Interviewer: The target is a DUF2190 family protein: MALEATLYQELELPIPFTVADGAGIEKGSIMEISDPNTVAVTNGDNDKIIGIAAEEKINGDGKTKLGVYIRGIFRGYAGAAGVTVGRAIISDTATGAANELVVADANSEGIIGTALETATDGQTFLFLLNPINPVLA

The starting design is a 90-residue minibinder: SPRPLNMDLFVKELKQAKTRKKAQEVMNSFSRDEVIKEAIKIPDYATVYEALKAQSKYISENTIFLTMAIFLARHKDDDVFDNVDYDEHQ

The two are predicted to dock like this:
């Protein structure tokens, strides 16, 4: 069951980042930054979110660069806690499904952006991709 | 110089845009103040606008404007951007 975010409206072109030549990456995956100019699919720990994969990588295909949207309007899936229009969103760590999105709490890092609709578990909703994470030190 | 907002023309020209660049040119060709004022008449969009403004250190005014313009346009006609091809990168 695919829960990846889908592009609703492009606001800025994707930016290329370095990726490991290894595991596959699904288009629409939420990406975290791990080192300067280097990204990986988030594991739902809500750390250092940078954007959303604009393209696919297949395991072992030799690709070491990947386009990543850092701004855009996307459609995503609300997780168990739901999302509220105008509130910040994060990955839903409770389900282990990093692509499900929920309202951020008071201590959240890994802010992915802002919900543009209110939604409950299992509904789709629009959001503005606009990560406001601490940059890597 | 930006044009006064005309909702019929705004929607019509956006429906004719075939690229992200052209769609944004159309949105930017209209008065930003008038587009935002029209959009925030819708309470949910007023809430979104205030939330986005509160994050202005991290969200550019152009991004805020385009978000509001897109929402206003789609509110009027849900299919308004159906002709835009996102593979154009020039």
């Amino acid at each position: 069951m695919a829960l990846e975010a889908t592009l609703y409206q492009e606001l800025e072109l994707p930016i290329p980042f370095t990726v490991a030549d290894g595991a596959g990456i699904e288009k629409g995956s939420i990406m975290e930054i791990s080192d300067p100019n280097t990204v990986a699919v988030t594991n739902g720990d809500n750390d250092k979110i940078i954007g959303i994969a604009a393209e696919e990588k297949i395991n072992g295909d030799g690709k070491t660069k990947l386009g990543v949207y850092i701004r855009g309007i996307f459609r995503g899936y609300a997780g168990a806690a739901g999302v509220t229009v105008g509130r910040a969103i994060i990955s839903d760590t409770a389900t282990g499904a990093a692509n499900e999105l929920v309202v951020a709490d008071a201590n959240s890092e890994g802010i992915i952006g802002t919900a543009l609709e209110t939604a409950t578990d299992g509904q789709t909703f629009l959001f503005l991709l606009n990560p406001i994470n601490p940059v890597l030190a | 110089s930006p044009r006064p907002l005309n909702m019929d023309l705004f929607v019509k020209e956006l429906k004719q845009a075939k690229t992200r660049k052209k769609a944004q040119e159309v949105m930017n060709s209209f008065s930003r103040d008038e587009v935002i004022k029209e959009a925030i008449k819708i309470p949910d969009y007023a809430t979104v606008y205030e939330a986005l403004k509160a994050q202005s250190k991290y969200i550019s005014e152009n991004t805020i404007f385009l978000t509001m313009a897109i929402f206003l346009a789609r509110h009027k006609d849900d299919d308004v951007f159906d002709n835009v091809d996102y593979d154009e990168h020039q």

Where do they meet?

Designer: On target strands bearing L7, Y8, Q9, I73, T114, L126 and L128, and loops bearing E10, L11, L116 and N130. Every structure and binding outcome here comes from computation rather than measurement. Each binder mutant is compared with the baseline, the best design so far.

Interviewer: Is it true that T to F at position 63, with F to Y at position 81, leaves binding unaffected?

Designer: No, predicted binding drops sharply. In the baseline, T63 on helix 5 meets target L128, and loop residue F81 meets target Q9. The mutant has no reliable pose, so contacts cannot explain the loss.

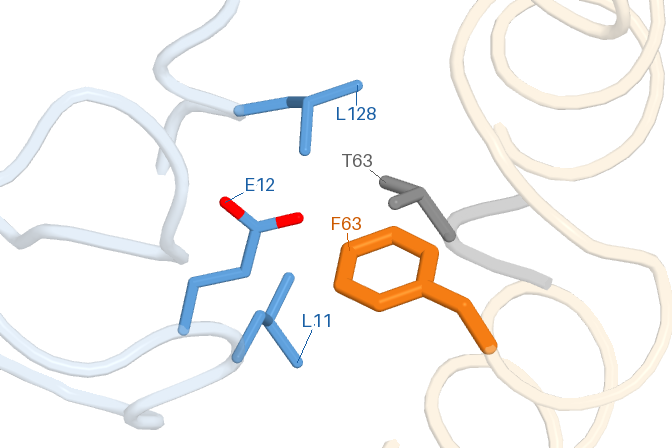
T to F at position 63 near target L11, E12 and L128, with the old side chain gray, the new orange and target residues blue. Here and below, any dashes link polar atoms that lie close in one sampled model; the text follows the consensus of the predictions, so the two can differ.

Interviewer: Give me a call on L to M at position 52 with Y to G at position 58: keep, cut, or indifferent?

Designer: Cut; predicted binding worsens. On helix 4, M52 loses leucine's faint contact with target T114 and L128. Loop residue G58 trades tyrosine's packing against target I132 for a backbone hydrogen bond to target N130. Either loss could matter.

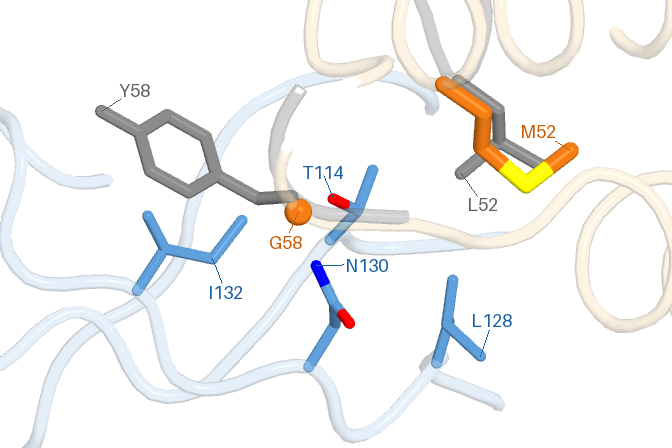
Y to G at position 58 and L to M at position 52, with target T114, L128, N130 and I132.

Interviewer: Does Q to F at position 55 hold the target more firmly?

Designer: No, far less firmly in the prediction. Q55 on helix 4 hydrogen-bonds to target T114, which a phenyl ring cannot do. That may be why, though the mutant's placement is uncertain.

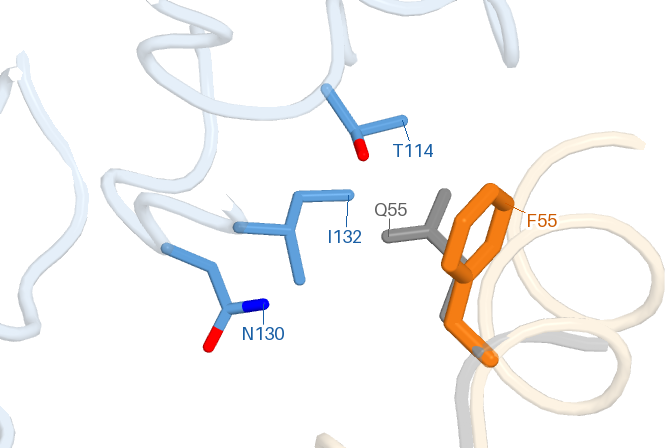
Q to F at position 55, overlaid on the baseline pose, with target T114, N130 and I132.

Interviewer: Would R to S at position 20 leave binding unaffected?

Designer: No, predicted binding rises greatly, making this the baseline. On helix 2, R20 forms a salt bridge with target E10 and touches target L13. Serine hydrogen-bonds to that glutamate, while binder H89 gains a hydrogen bond to it and contact with target P14. The smaller residue may make room for the histidine.

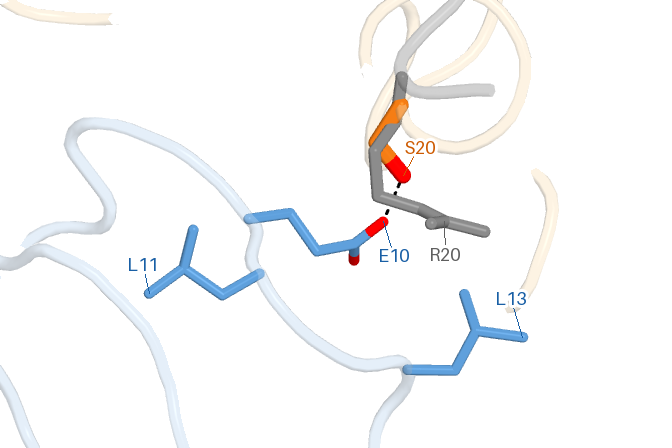
R to S at position 20, with target E10, L11 and L13.

Interviewer: Keep or cut L to W at position 66 with R to L at position 74?

Designer: Cut; modelled binding is far worse. On helix 5, W66 still meets target L11, but L74 loses arginine's hydrogen bonds to target Q9 and the Y8 backbone. Binder T67 also leaves target I73. Added bulk or lost bonds could be responsible.

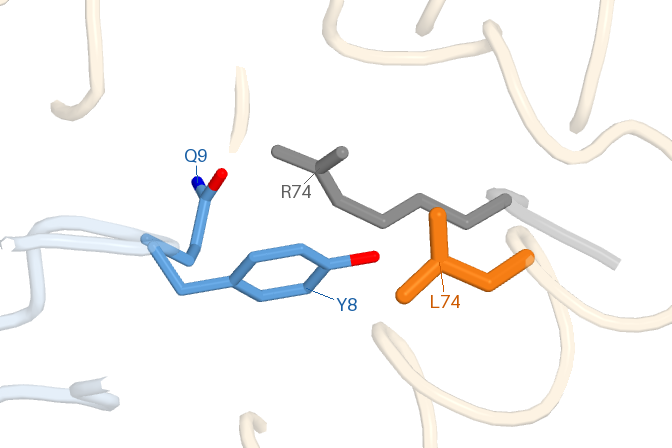
R to L at position 74, with target Y8 and Q9.

Interviewer: Does V to K at position 48, with F to Y at position 71, give a firmer hold?

Designer: No, a much weaker one is predicted. Binder V48 and F71 both cover target L116, and F71 also reaches target L126. Polar groups may suit those leucines poorly, but no dependable pose shows it.

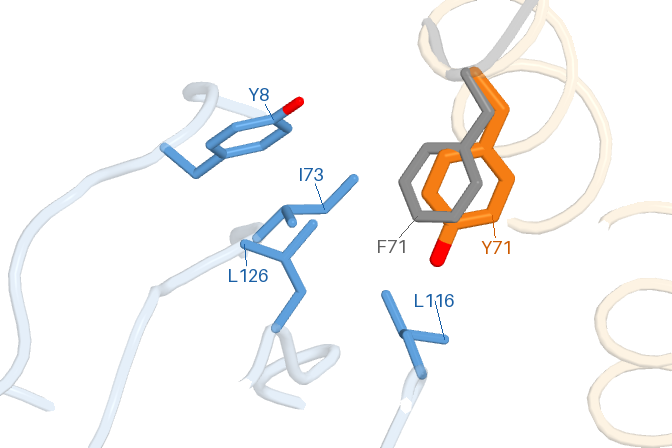
F to Y at position 71, overlaid on the baseline pose, with target Y8, I73, L116 and L126.

Interviewer: Is binding unchanged by I to F at position 59 with R to L at position 74?

Designer: No, predicted binding falls steeply. Loop residue I59 rests against target L128 in the baseline; the mutant cannot be placed reliably. Both mutants carrying L74 fare badly, but neither isolates it.

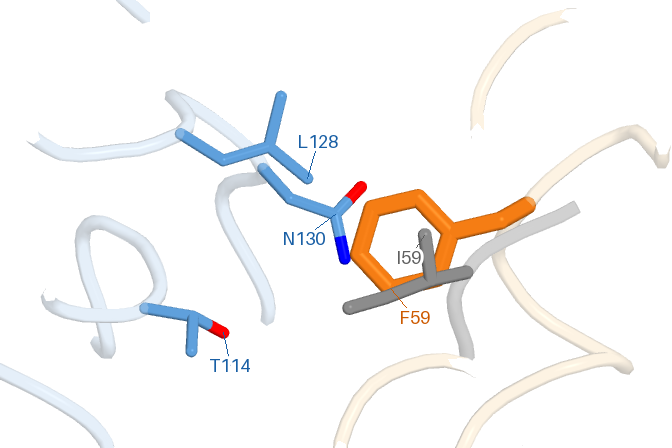
I to F at position 59, with target T114, L128 and N130.

Interviewer: Your call on A to V at position 51 with L to A at position 66?

Designer: Cut; computed binding is much worse. V51 still sits against target G86, but A66 only grazes target L11, and binder V48 loses target L116. Valine may crowd helix 4, or alanine may leave a hydrophobic gap.

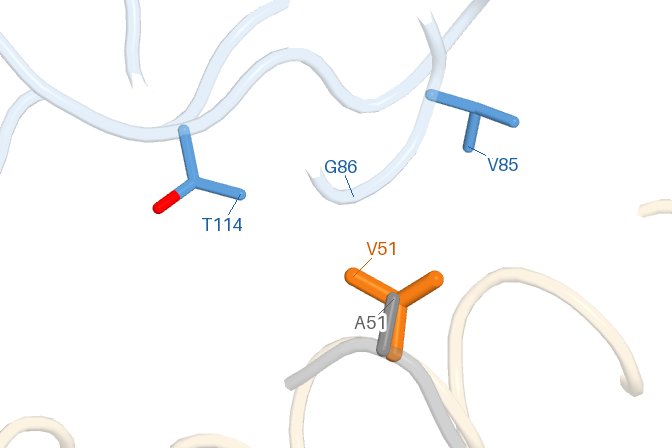
A to V at position 51, with target V85, G86 and T114.

Interviewer: I'm curious whether R to K at position 74, with Y to N at position 86, binds more firmly.

Designer: Yes, more firmly by prediction, and both carry forward. K74 gives up arginine's hydrogen bonds but stays against target Y8, adding contact with target L126 and a salt bridge to target E117. Loop residue N86 keeps target L7, loses target Q9, and hydrogen-bonds to the target backbone at Y8 and E10. Either replacement could supply the gain.

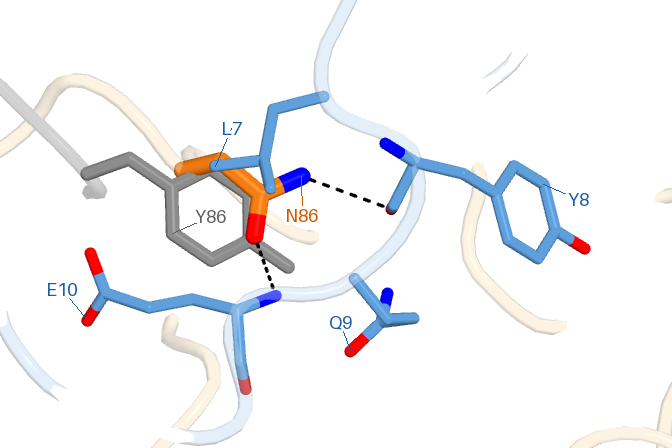
Y to N at position 86, with target L7, Y8, Q9 and E10.

Interviewer: Do F to L at position 71 and N to M at position 86 leave binding unaffected?

Designer: No, predicted binding rises, and this becomes the baseline. L71 retains target L116 but loses target L126. M86 exchanges backbone hydrogen bonds for packing along target L7, Q9 and E10. Flexible methionine may fit that stretch well, though its contribution isn't isolated.

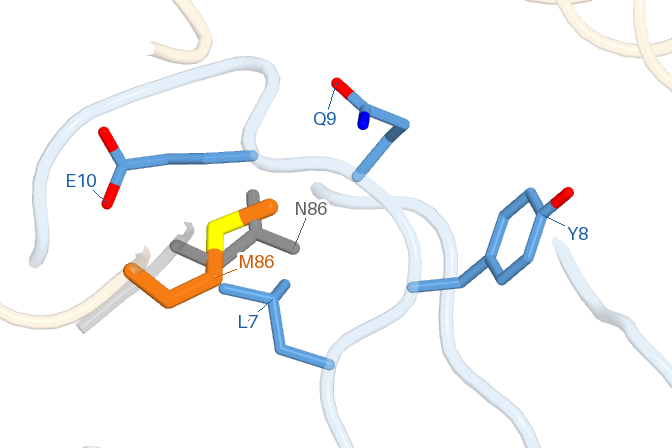
N to M at position 86, with target L7, Y8, Q9 and E10.

Interviewer: Keep or cut S to Q at position 20 with I to E at position 59?

Designer: Indifferent; predicted binding is flat, so the baseline stays. Q20 touches target E10 without serine's hydrogen bond. E59 gains a salt bridge to target R71 and a hydrogen bond to target N130. Gains and losses may cancel.

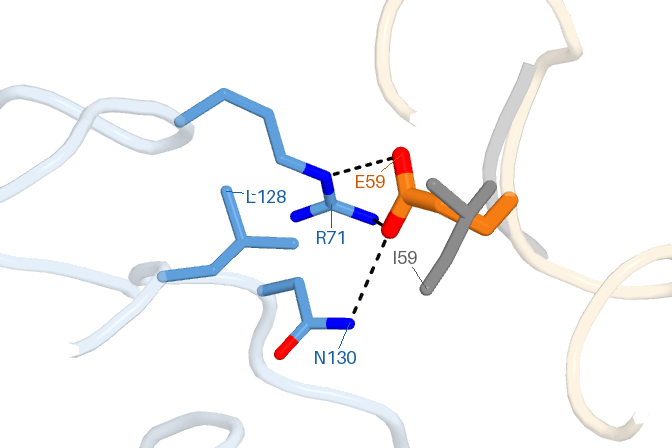
I to E at position 59, with target R71, L128 and N130.

Interviewer: Does D to A at position 44, with Y to T at position 58, bind more firmly?

Designer: No, about as firmly in the model, so neither is kept. A44 on helix 4 nearly loses target V85. Binder Y58 only skims the target in this baseline, which may explain why threonine, with a backbone hydrogen bond to target N130, is tolerated.

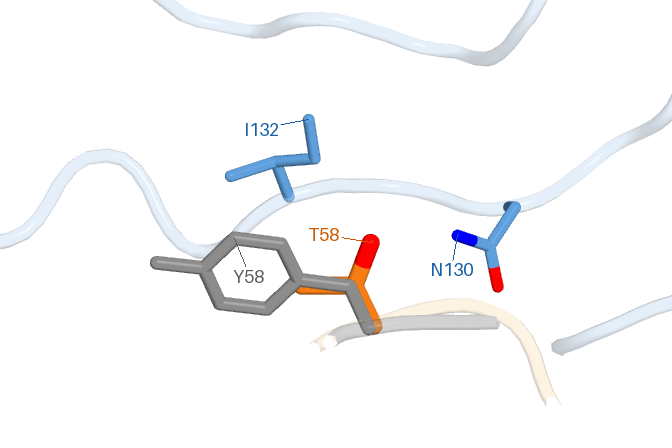
Y to T at position 58, with target N130 and I132.

Interviewer: Is binding unaffected by T to I at position 63 with M to Y at position 86?

Designer: Yes, essentially, as predicted; the baseline stands. I63 reaches target L11 as well as L128, and Y86 hydrogen-bonds to target Q9 and the Y8 backbone. The added contacts bring no evident benefit.

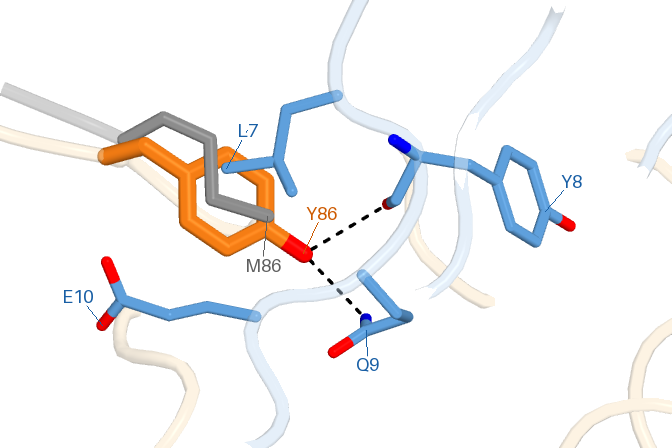
M to Y at position 86, with target L7, Y8, Q9 and E10.

Interviewer: Your call on L to S at position 52?

Designer: Indifferent; expected binding is level, and leucine stays. Serine loses contact with target T114 and L128, and binder Q55 loses its bond to that threonine, while binder Q24 gains one to the target L11 backbone. The lost contacts appear dispensable here.

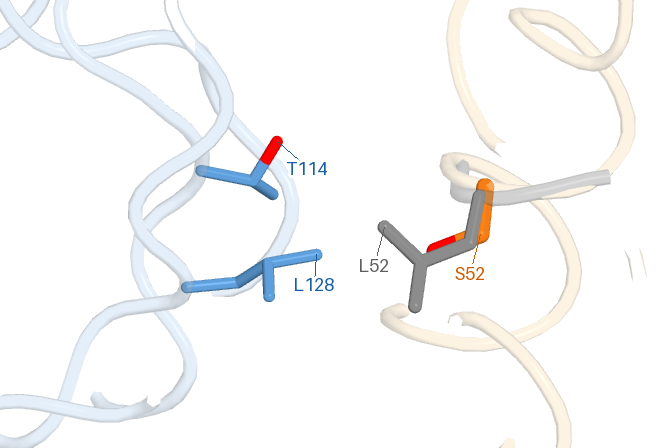
L to S at position 52, with target T114 and L128.

Interviewer: Do D to L at position 44 and F to N at position 81 tighten the hold?

Designer: No, the predicted hold weakens. L44 still meets target V85, but N81 loses the ring's contacts with target Y8 and Q9, and binder M86 leaves target L7. The missing ring is a plausible cause, though not separately tested.

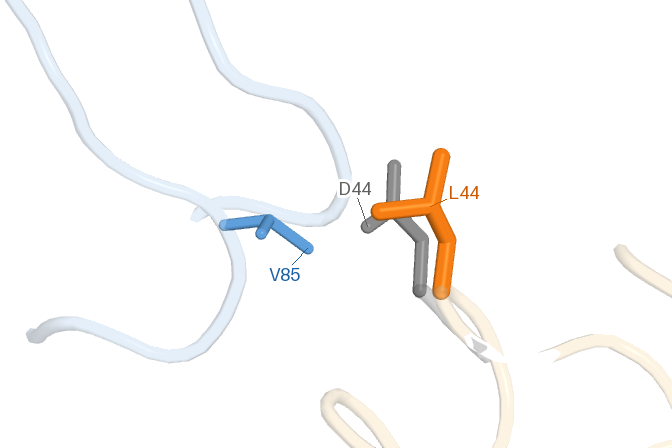
D to L at position 44, with target V85.

Interviewer: Would S to N at position 20 leave binding unaffected?

Designer: Yes, predicted binding hardly moves, and serine stays. Asparagine touches target E10 and hydrogen-bonds to its backbone, apparently doing a similar job.

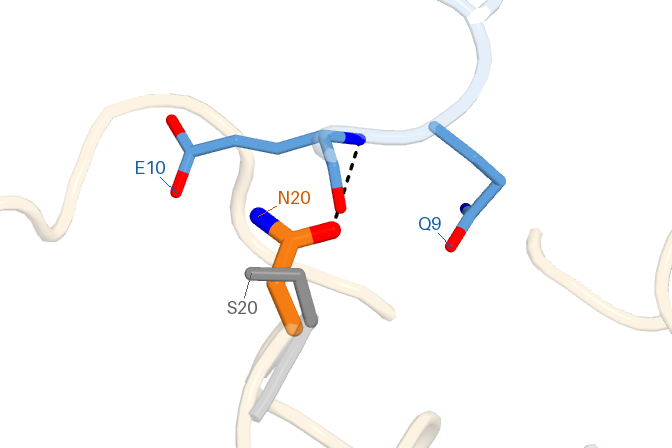
S to N at position 20, with target Q9 and E10.

Interviewer: Keep or cut Q to K at position 24 with I to Y at position 70?

Designer: Cut; modelled binding worsens. On helix 2, K24 shifts a hydrogen bond along the target backbone from E10 to L11. Y70 keeps target Y8, Q9 and I73, but binder K74 loses target Y8 and its E117 salt bridge. The larger ring may displace the lysine.

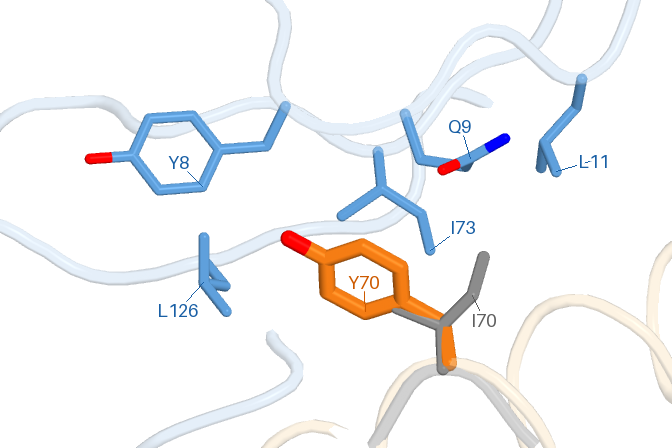
I to Y at position 70, with target Y8, Q9, L11, I73 and L126.

Interviewer: Which design ranks highest overall?

Designer: The one carrying S20, L71, K74 and M86, predicted to bind far better than the start, with a confidently modelled interface: SPRPLNMDLFVKELKQAKTSKKAQEVMNSFSRDEVIKEAIKIPDYATVYEALKAQSKYISENTIFLTMAILLAKHKDDDVFDNVDMDEHQ

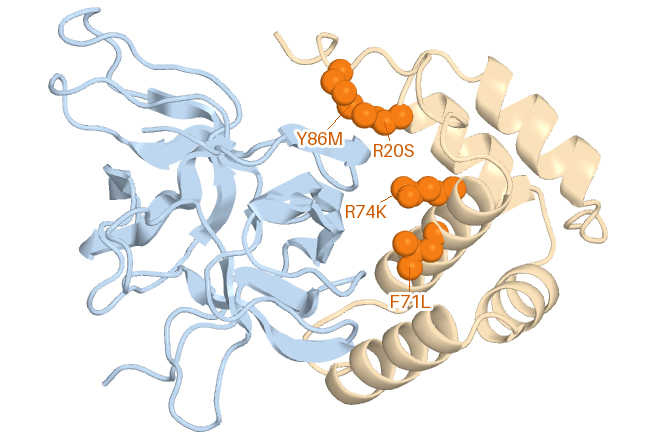
The final complex, target pale blue and binder pale orange, with side chains that differ from the start as orange spheres.

Interviewer: What does this target want from a binder?

Designer: The predictions favor a hydrophobic face on helices 4 and 5: V48 and L71 against target L116, L66 against target L11, and I70 against target I73. Around it, they favor lysine at 74 near target E117, phenylalanine at 81, and methionine or tyrosine at 86 along target L7 to E10. Position 20 prefers a neutral polar residue to arginine, and position 55 prefers glutamine to phenylalanine.

On the weaker evidence of paired replacements, they disfavor aromatic rings at 59, 63, 66 and 70, alanine at 66, leucine at 74, asparagine at 81, and added charge beside target L116.